Mutating a nanobody against an NAD(P)-binding domain-containing protein

The target, an NAD(P)-binding domain-containing protein from an Armatimonadota bacterium: MNIGIIGSGNIGGTLGALWAGTGHHVLFGGRDQAKLGTLVSGISGDARFGTAADAAGFGEVILLAVPYTQTDAVLAEIGASLANKIVMDARNPYSASFSVIEMSAGVTAASELVAALPDSARVVKAFNTQPTQVLKEQNYLPEEQRIAIVIAGDSAEAKQVVAQLVTDAGFAPLDIGDLSAVALQEPGGPLYGVALPLDAARRALSSSQEHR

The starting nanobody, numbered sequentially along its chain: QVQLVESGGGLVQPGGSLRLSCAASGSNFKYSNFGWYRQAPGKQRELVAHITFSGYTIYADSVKGRFTISRDNAKNTVYLQMNSLKPEDTAVYYCNELSAVPADEDGEYYDPKYSWGQGTQVTVSS

Modelled complex:
Amino acid sequence: MNIGIIGSGNIGGTLGALWAGTGHHVLFGGRDQAKLGTLVSGISGDARFGTAADAAGFGEVILLAVPYTQTDAVLAEIGASLANKIVMDARNPYSASFSVIEMSAGVTAASELVAALPDSARVVKAFNTQPTQVLKEQNYLPEEQRIAIVIAGDSAEAKQVVAQLVTDAGFAPLDIGDLSAVALQEPGGPLYGVALPLDAARRALSSSQEHR
Amino acid sequence: QVQLVESGGGLVQPGGSLRLSCAASGSNFKYSNFGWYRQAPGKQRELVAHITFSGYTIYADSVKGRFTISRDNAKNTVYLQMNSLKPEDTAVYYCNELSAVPADEDGEYYDPKYSWGQGTQVTVSS
């Protein structure tokens, strides 16, 4: 499948390399072409690079892995071209000083993204909960031991595509429902930063408690 | 430059209690999640307990009801209260921190990242 990666930091670079290694076609989009060329030169499989517009046009699925504070600039450039695409939102709402940005009641980073995209874009929150160390070092586990990757989205079809990409990267998809549930996986939620196999992650979610 | 220093380990009889502490420095403590992991000889490191910066807690099934994780943001310290200790709780206990940090080389990307302490030995033996 054709995958556009917007944001070639640790998360985007790691996932793009994993998907290229499993037979997907990956295009990294960004402004620093020399940095992208270096990244791609180290990847086995079909990995290419270009502009953010190139990645948005190329991908059937788009990974949005930019810093949260850069979202507006990215969408000003390519937001309209995400019409009819599946958009994997890997961003976390951190400020430039690494504080968690306070959201209005009922607002999440994912719900802001939905509001900023064409109505035909299908957003799936995914790949925001695990550090790069997990993605790089624990992608080879036997199926029953695979680390859970939380996904949430309003389109069942889009979630099936993303669940396959989670599986192809060497992880187990944990579908927690619609985008109304994304606070469970964004920073401060009970699923953020929890590296557990699928069944253990389900039990932890159902039994999680808020204690002070 | 996050540094995590565990303390409070030691030798204890079955049924006893210990309280582990993890002092964090260089950490954005207020917005960080913390966890306790343990590793017995010849076994993989496993999650014991996890606490989010908003106060949600998660426990491994094997310690649920016996162990309590807590945090003190004023002291930049995380605790693990371990009660009703069993020989199978014998392990090195590691504190970890998960926070947003710059990507290593250019600082332009903010990924979740683990930082680990050096560990403290807990031995439960008659």

All structures and binding changes here are computed predictions, not measurements.

We begin with D111E and P112F in the binder's CDR3. D111 hydrogen-bonds to target N10 and lies against I11, while P112 rests on target Q130 and P131. The pair outperforms the starting design in silico and becomes the template for further mutations. E111 keeps a bond to N10, and F112 reaches target N92, Y94, P131 and Y192. The ring may fill space that proline leaves empty, though either mutation could be responsible.

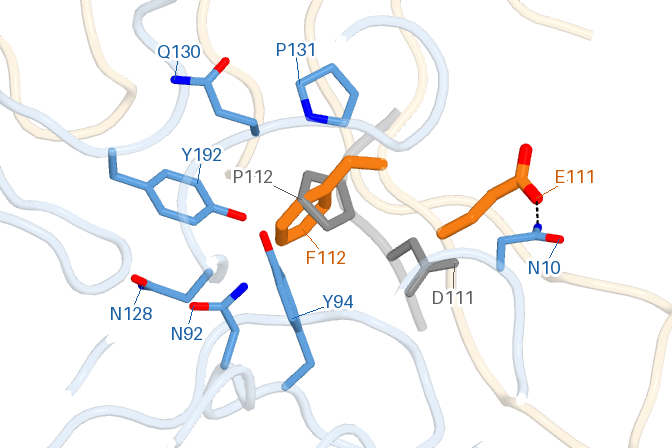
D111E and P112F near target N10, Y94, P131 and Y192, with old side chains gray, new ones orange and target residues blue. The close-ups each come from a single predicted structure, whose polar contacts are dashed; the discussion ignores those that don't recur across predictions.

Step 2 combines T52S in CDR2 with K113Y in CDR3. T52 grazes the target's G188–Y192 loop, and K113 brushes target P131 and Q133. Predicted binding is about the same, so the template stays. S52 only skims G188, and Y113 settles against Q133 without evident benefit.

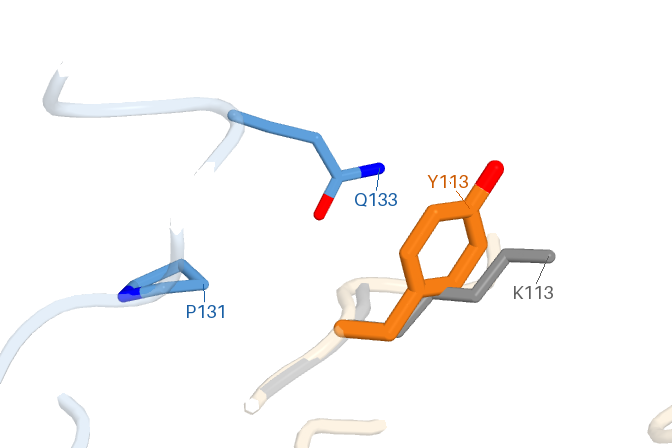
K113Y beside target P131 and Q133.

Step 3 makes Y31R in CDR1, where tyrosine lies on target S99 and V100, and E108D in CDR3, where glutamate hardly reaches target P67. The variant ties with the template in silico and is set aside. Binder R31 forms a salt bridge with target E102, and D108 pairs with the target's own R31 and K35. Binder N28 and N33, however, lose hydrogen bonds to the target backbone, which may offset the new charge pairs.

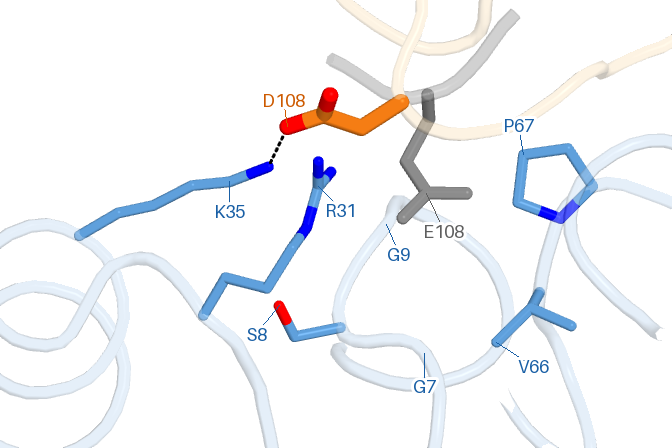
E108D with target R31, K35 and P67.

Step 4 pairs Y56R in CDR2 with Y109L in CDR3. Y56 covers target G189, P190, S208 and R212, hydrogen-bonding to the last, and Y109 lies on target P67. This variant is predicted to bind far more weakly and is dropped. Its placement is too uncertain for contacts to be read. Repulsion between the new arginine and target R212 is conceivable, but so is a cost from losing the ring at 109.

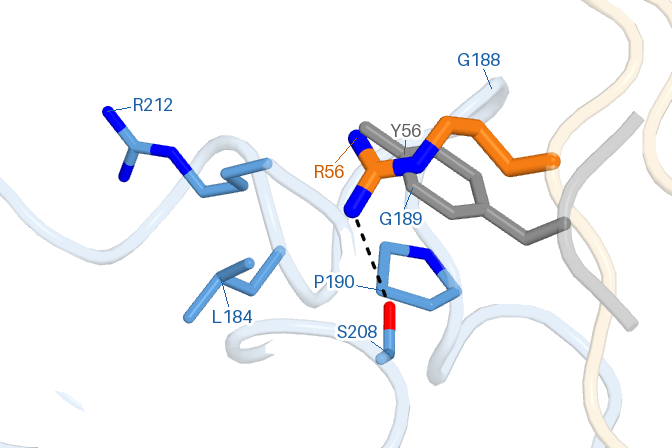
Y56R near target G189, P190, S208 and R212.

Step 5 is A100P, at a CDR3 alanine touching target Y94 and F98. Predicted binding is essentially unchanged, and alanine stays. Proline meets the same two rings, so this spot seems to accept either compact, nonpolar residue.

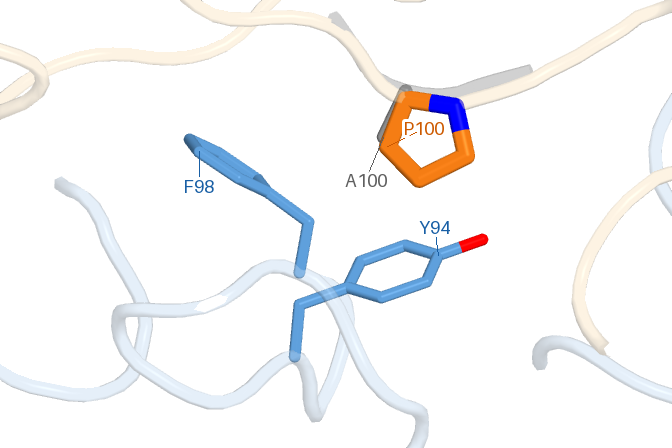
A100P against target Y94 and F98.

In step 6, CDR3 receives G107L and F112R. G107 has no lasting target contact, whereas F112 sits among target N92, Y94, P131 and Y192. The variant underperforms by a wide margin in silico and is discarded. L107 finds no partner, while R112 hydrogen-bonds to the target backbone at F127, N128, Q130 and T132. Those bonds may not repay the cost of taking a charge out of water, although replacing a flexible glycine could also strain the loop.

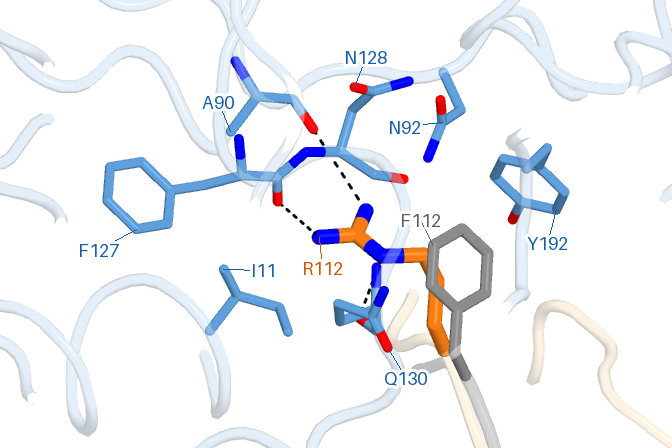
F112R among target I11, F127, N128, Q130 and Y192.

Step 7 changes the same phenylalanine alone, with F112M. The variant is predicted to bind more tightly and becomes the template. Methionine keeps target P131 and Y192 and trades N92 and Y94 for T129 and Q130. Its flexible, uncharged side chain probably follows the shape of this pocket better than a rigid ring does.

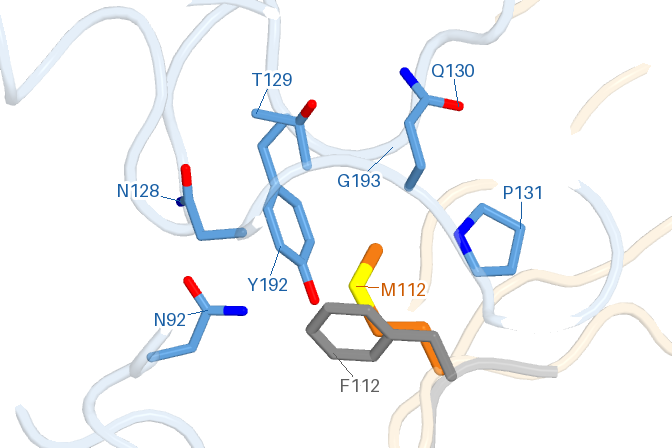
F112M among target T129, Q130, P131 and Y192.

Step 8 introduces N33G in CDR1 and I58R in CDR2. N33 hydrogen-bonds to the backbone of target Y192, and I58 rests on target V194, L196 and A204. In silico, the pair greatly underperforms the template, which is retained. Glycine gives up the bond, and arginine puts a charge against the same three nonpolar residues. Either could plausibly account for the loss.

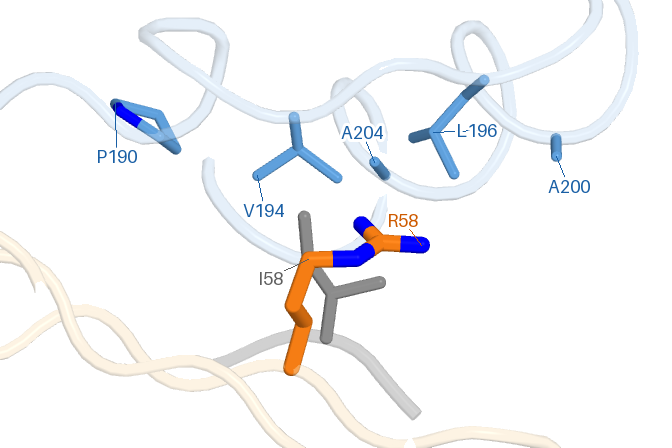
I58R against target V194, L196 and A204.

Step 9 tries Y109H and M112R in CDR3. Y109 touches target G9 and P67, and M112 lies against target T129–P131 and Y192. Predicted binding is weaker, and neither mutation is kept. H109 holds only P67, R112 bonds to the backbone of target F127 and N128, and binder E111 loses a hydrogen bond to target T132. Arginine at 112 has now appeared in two weaker variants, which suggests that the pocket disfavors this charge, though each carries a second mutation.

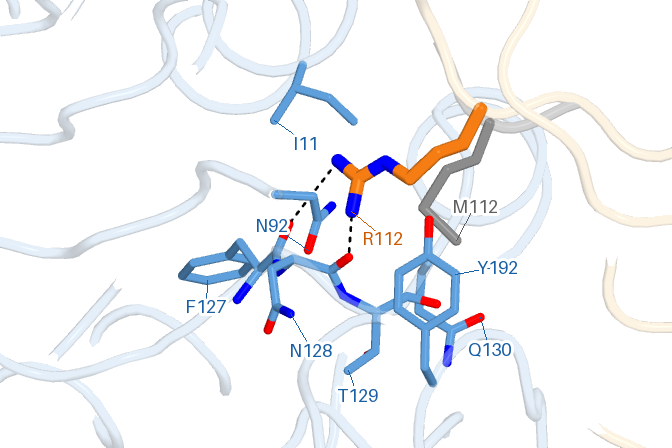
M112R near target I11, F127, N128 and Y192.

Step 10 makes Y31V and E111A. Y31 contacts target S99 and V100, while E111 hydrogen-bonds to target N10 and T132. The variant underperforms in silico, so the template stands. Valine reaches only V100, and alanine has no polar side chain to hold N10 and T132. New backbone bonds appear elsewhere in CDR3, but apparently do not make up for the shorter side chains.

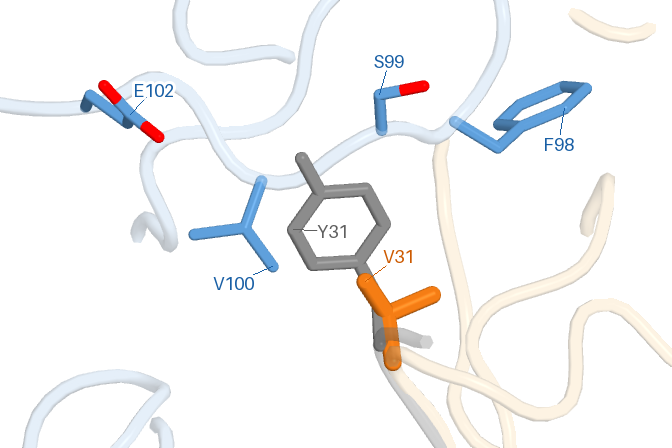
Y31V beside target S99 and V100.

Step 11 brings Y56D and D104E. Y56 lies over target G189, P190 and S208, while D104 in CDR3 has no consistent partner. The variant is level with the template in silico and is not adopted. E104 also finds nothing to hold, but D56 forms a salt bridge with target R212. That attraction may compensate for the missing ring.

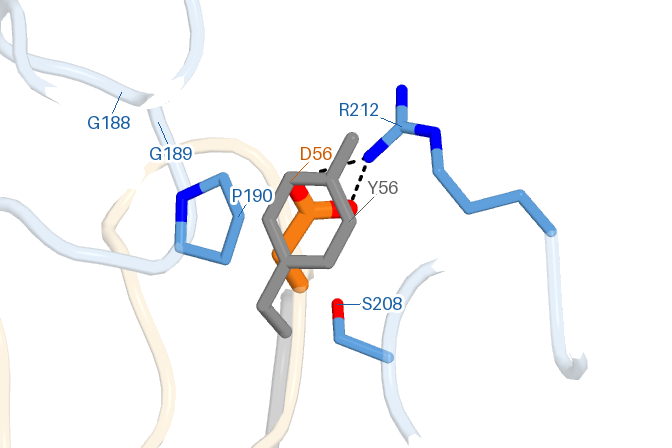
Y56D near target P190, S208 and R212.

Step 12 replaces that tyrosine again, with Y56G, and adds K113R at the lysine brushing target P131 and Q133. The pair is predicted to bind more weakly and is left behind. R113 touches as lightly as lysine does, while G56 loses hold of the target. The likelier cause is therefore position 56, where this time nothing replaces the ring's contacts.

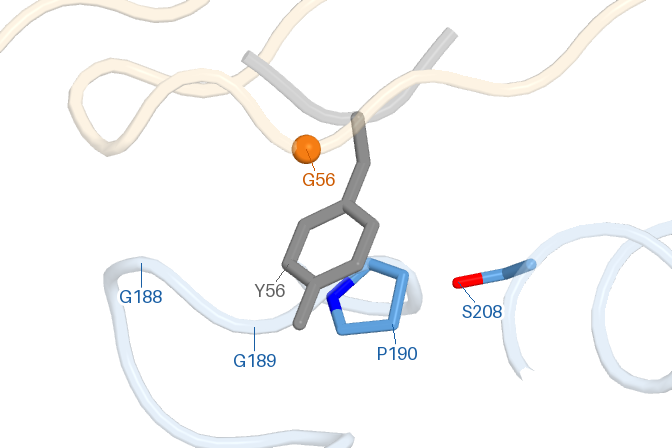
Y56G near target G189, P190 and S208.

Step 13 is T52N alone, at the threonine that grazes target G188, G189, P190 and Y192. It outperforms the template in silico and takes its place. N52 hydrogen-bonds to the backbone of G188 and G189, although a few contacts elsewhere lapse. Glycines leave their backbone accessible, and asparagine's amide seems to reach it better than the shorter threonine or serine.

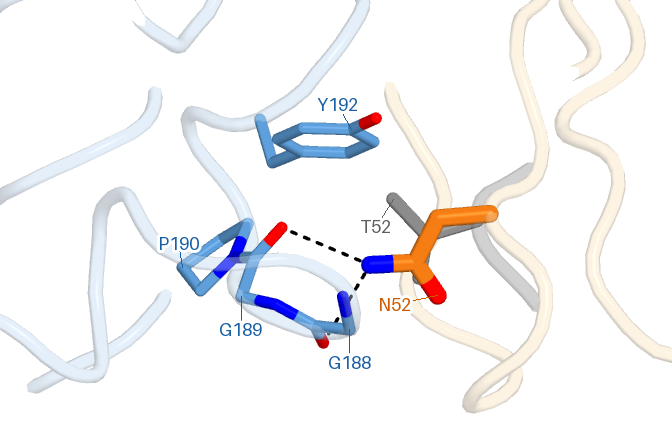
T52N beside target G188, G189, P190 and Y192.

Step 14 combines N28D in CDR1 with Y110V in CDR3. N28 makes only glancing contact with target S97–S99, and Y110 lies on target P67 and F98. Tighter binding is predicted, and both mutations enter the template. D28 hydrogen-bonds to target S99, and V110 fits against target Y94 and F98. Binder Y31 also gains a bond to target E102, and E111 one to the backbone of target N10. Both loops may be better seated, but the credit cannot be divided.

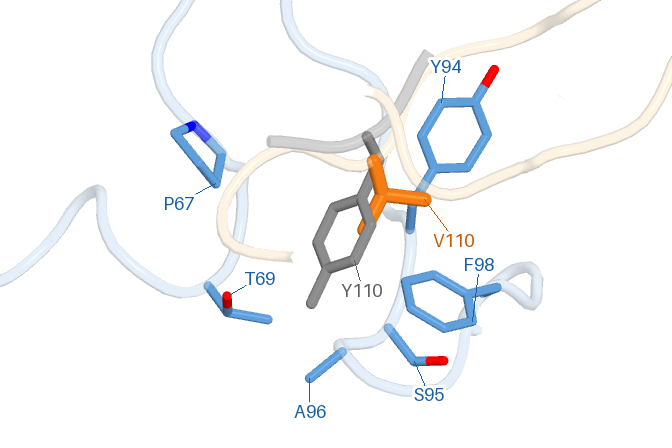
Y110V near target P67, Y94 and F98.

Step 15 tests Y56F and D104T. Y56 now rests on target P190 and S208 and hydrogen-bonds to the backbone of A204, while D104 just reaches target K35. There is no clear change in silico, and the template is kept. F56 lies on P190, A204, S207 and S208, and T104 makes no regular contact. The tyrosine hydroxyl appears dispensable when the ring remains.

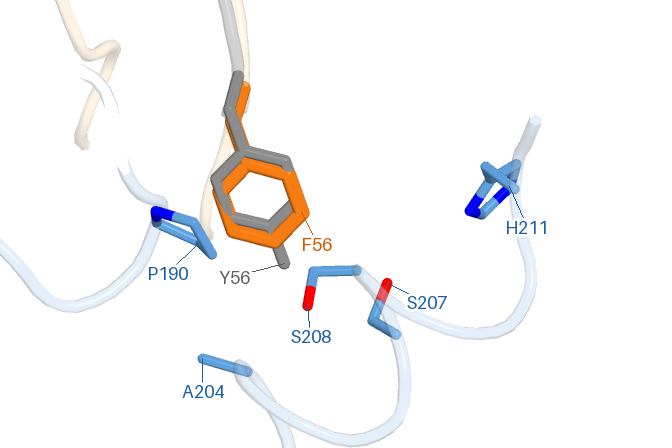
Y56F against target P190, A204, S207 and S208.

Step 16 makes V110L and M112F. V110 touches target Y94 and F98, and M112 touches target T129–P131 and Y192. The variant is predicted to bind much more weakly and is not carried forward. L110 keeps valine's partners, while F112 leaves T129 and Q130 for Y94. In CDR1, D28 and Y31 lose their bonds to target S99 and E102. Phenylalanine has already trailed methionine in step 7, and here two bulkier residues may crowd Y94 and shift the binder.

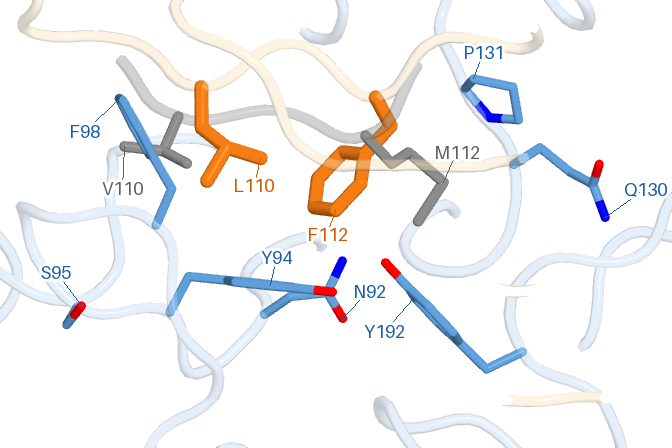
V110L and M112F near target Y94, F98, P131 and Y192.

The best design is the template from step 14, carrying N28D, T52N, Y110V, D111E and P112M. It far outperforms the starting nanobody in silico, and its interface is predicted with confidence.

Its sequence: QVQLVESGGGLVQPGGSLRLSCAASGSDFKYSNFGWYRQAPGKQRELVAHINFSGYTIYADSVKGRFTISRDNAKNTVYLQMNSLKPEDTAVYYCNELSAVPADEDGEYVEMKYSWGQGTQVTVSS

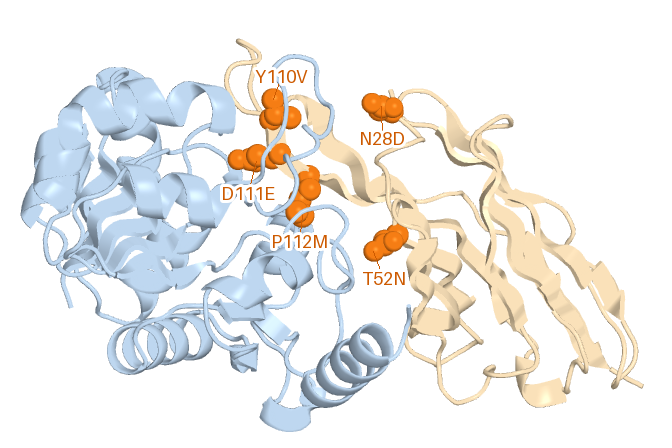
The final complex, with the target pale blue, the binder pale orange and side chains that differ from the start shown as orange spheres.

For this target, the predictions most clearly favor two choices, each tested alone: a flexible, nonpolar methionine at binder position 112, against target T129–P131 and Y192, and an asparagine at 52 that bonds to the backbone of target G188 and G189. Paired mutations lend support to an aspartate at 28 for target S99, a compact valine at 110 for Y94 and F98, and a glutamate at 111 for N10.

The modelled interface also rests on retained binder residues: N33 bonding to target Y192, nonpolar I58 on V194 and A204, Y31 beside V100 and E102, and Y109 on G9 and P67. Position 56 appears to need either a ring on target P190 or an acid facing R212, while 100, 104 and 113 seem more tolerant.

The predictions argue against arginine at 56, 58 or 112, against stripping the side chains at 33, 56 or 111, and against enlarging 110 and 112 together, though all these warnings come from double mutants. Extra hydrogen bonds and salt bridges do not by themselves raise predicted affinity; they seem to help when the side chain also suits the space it enters.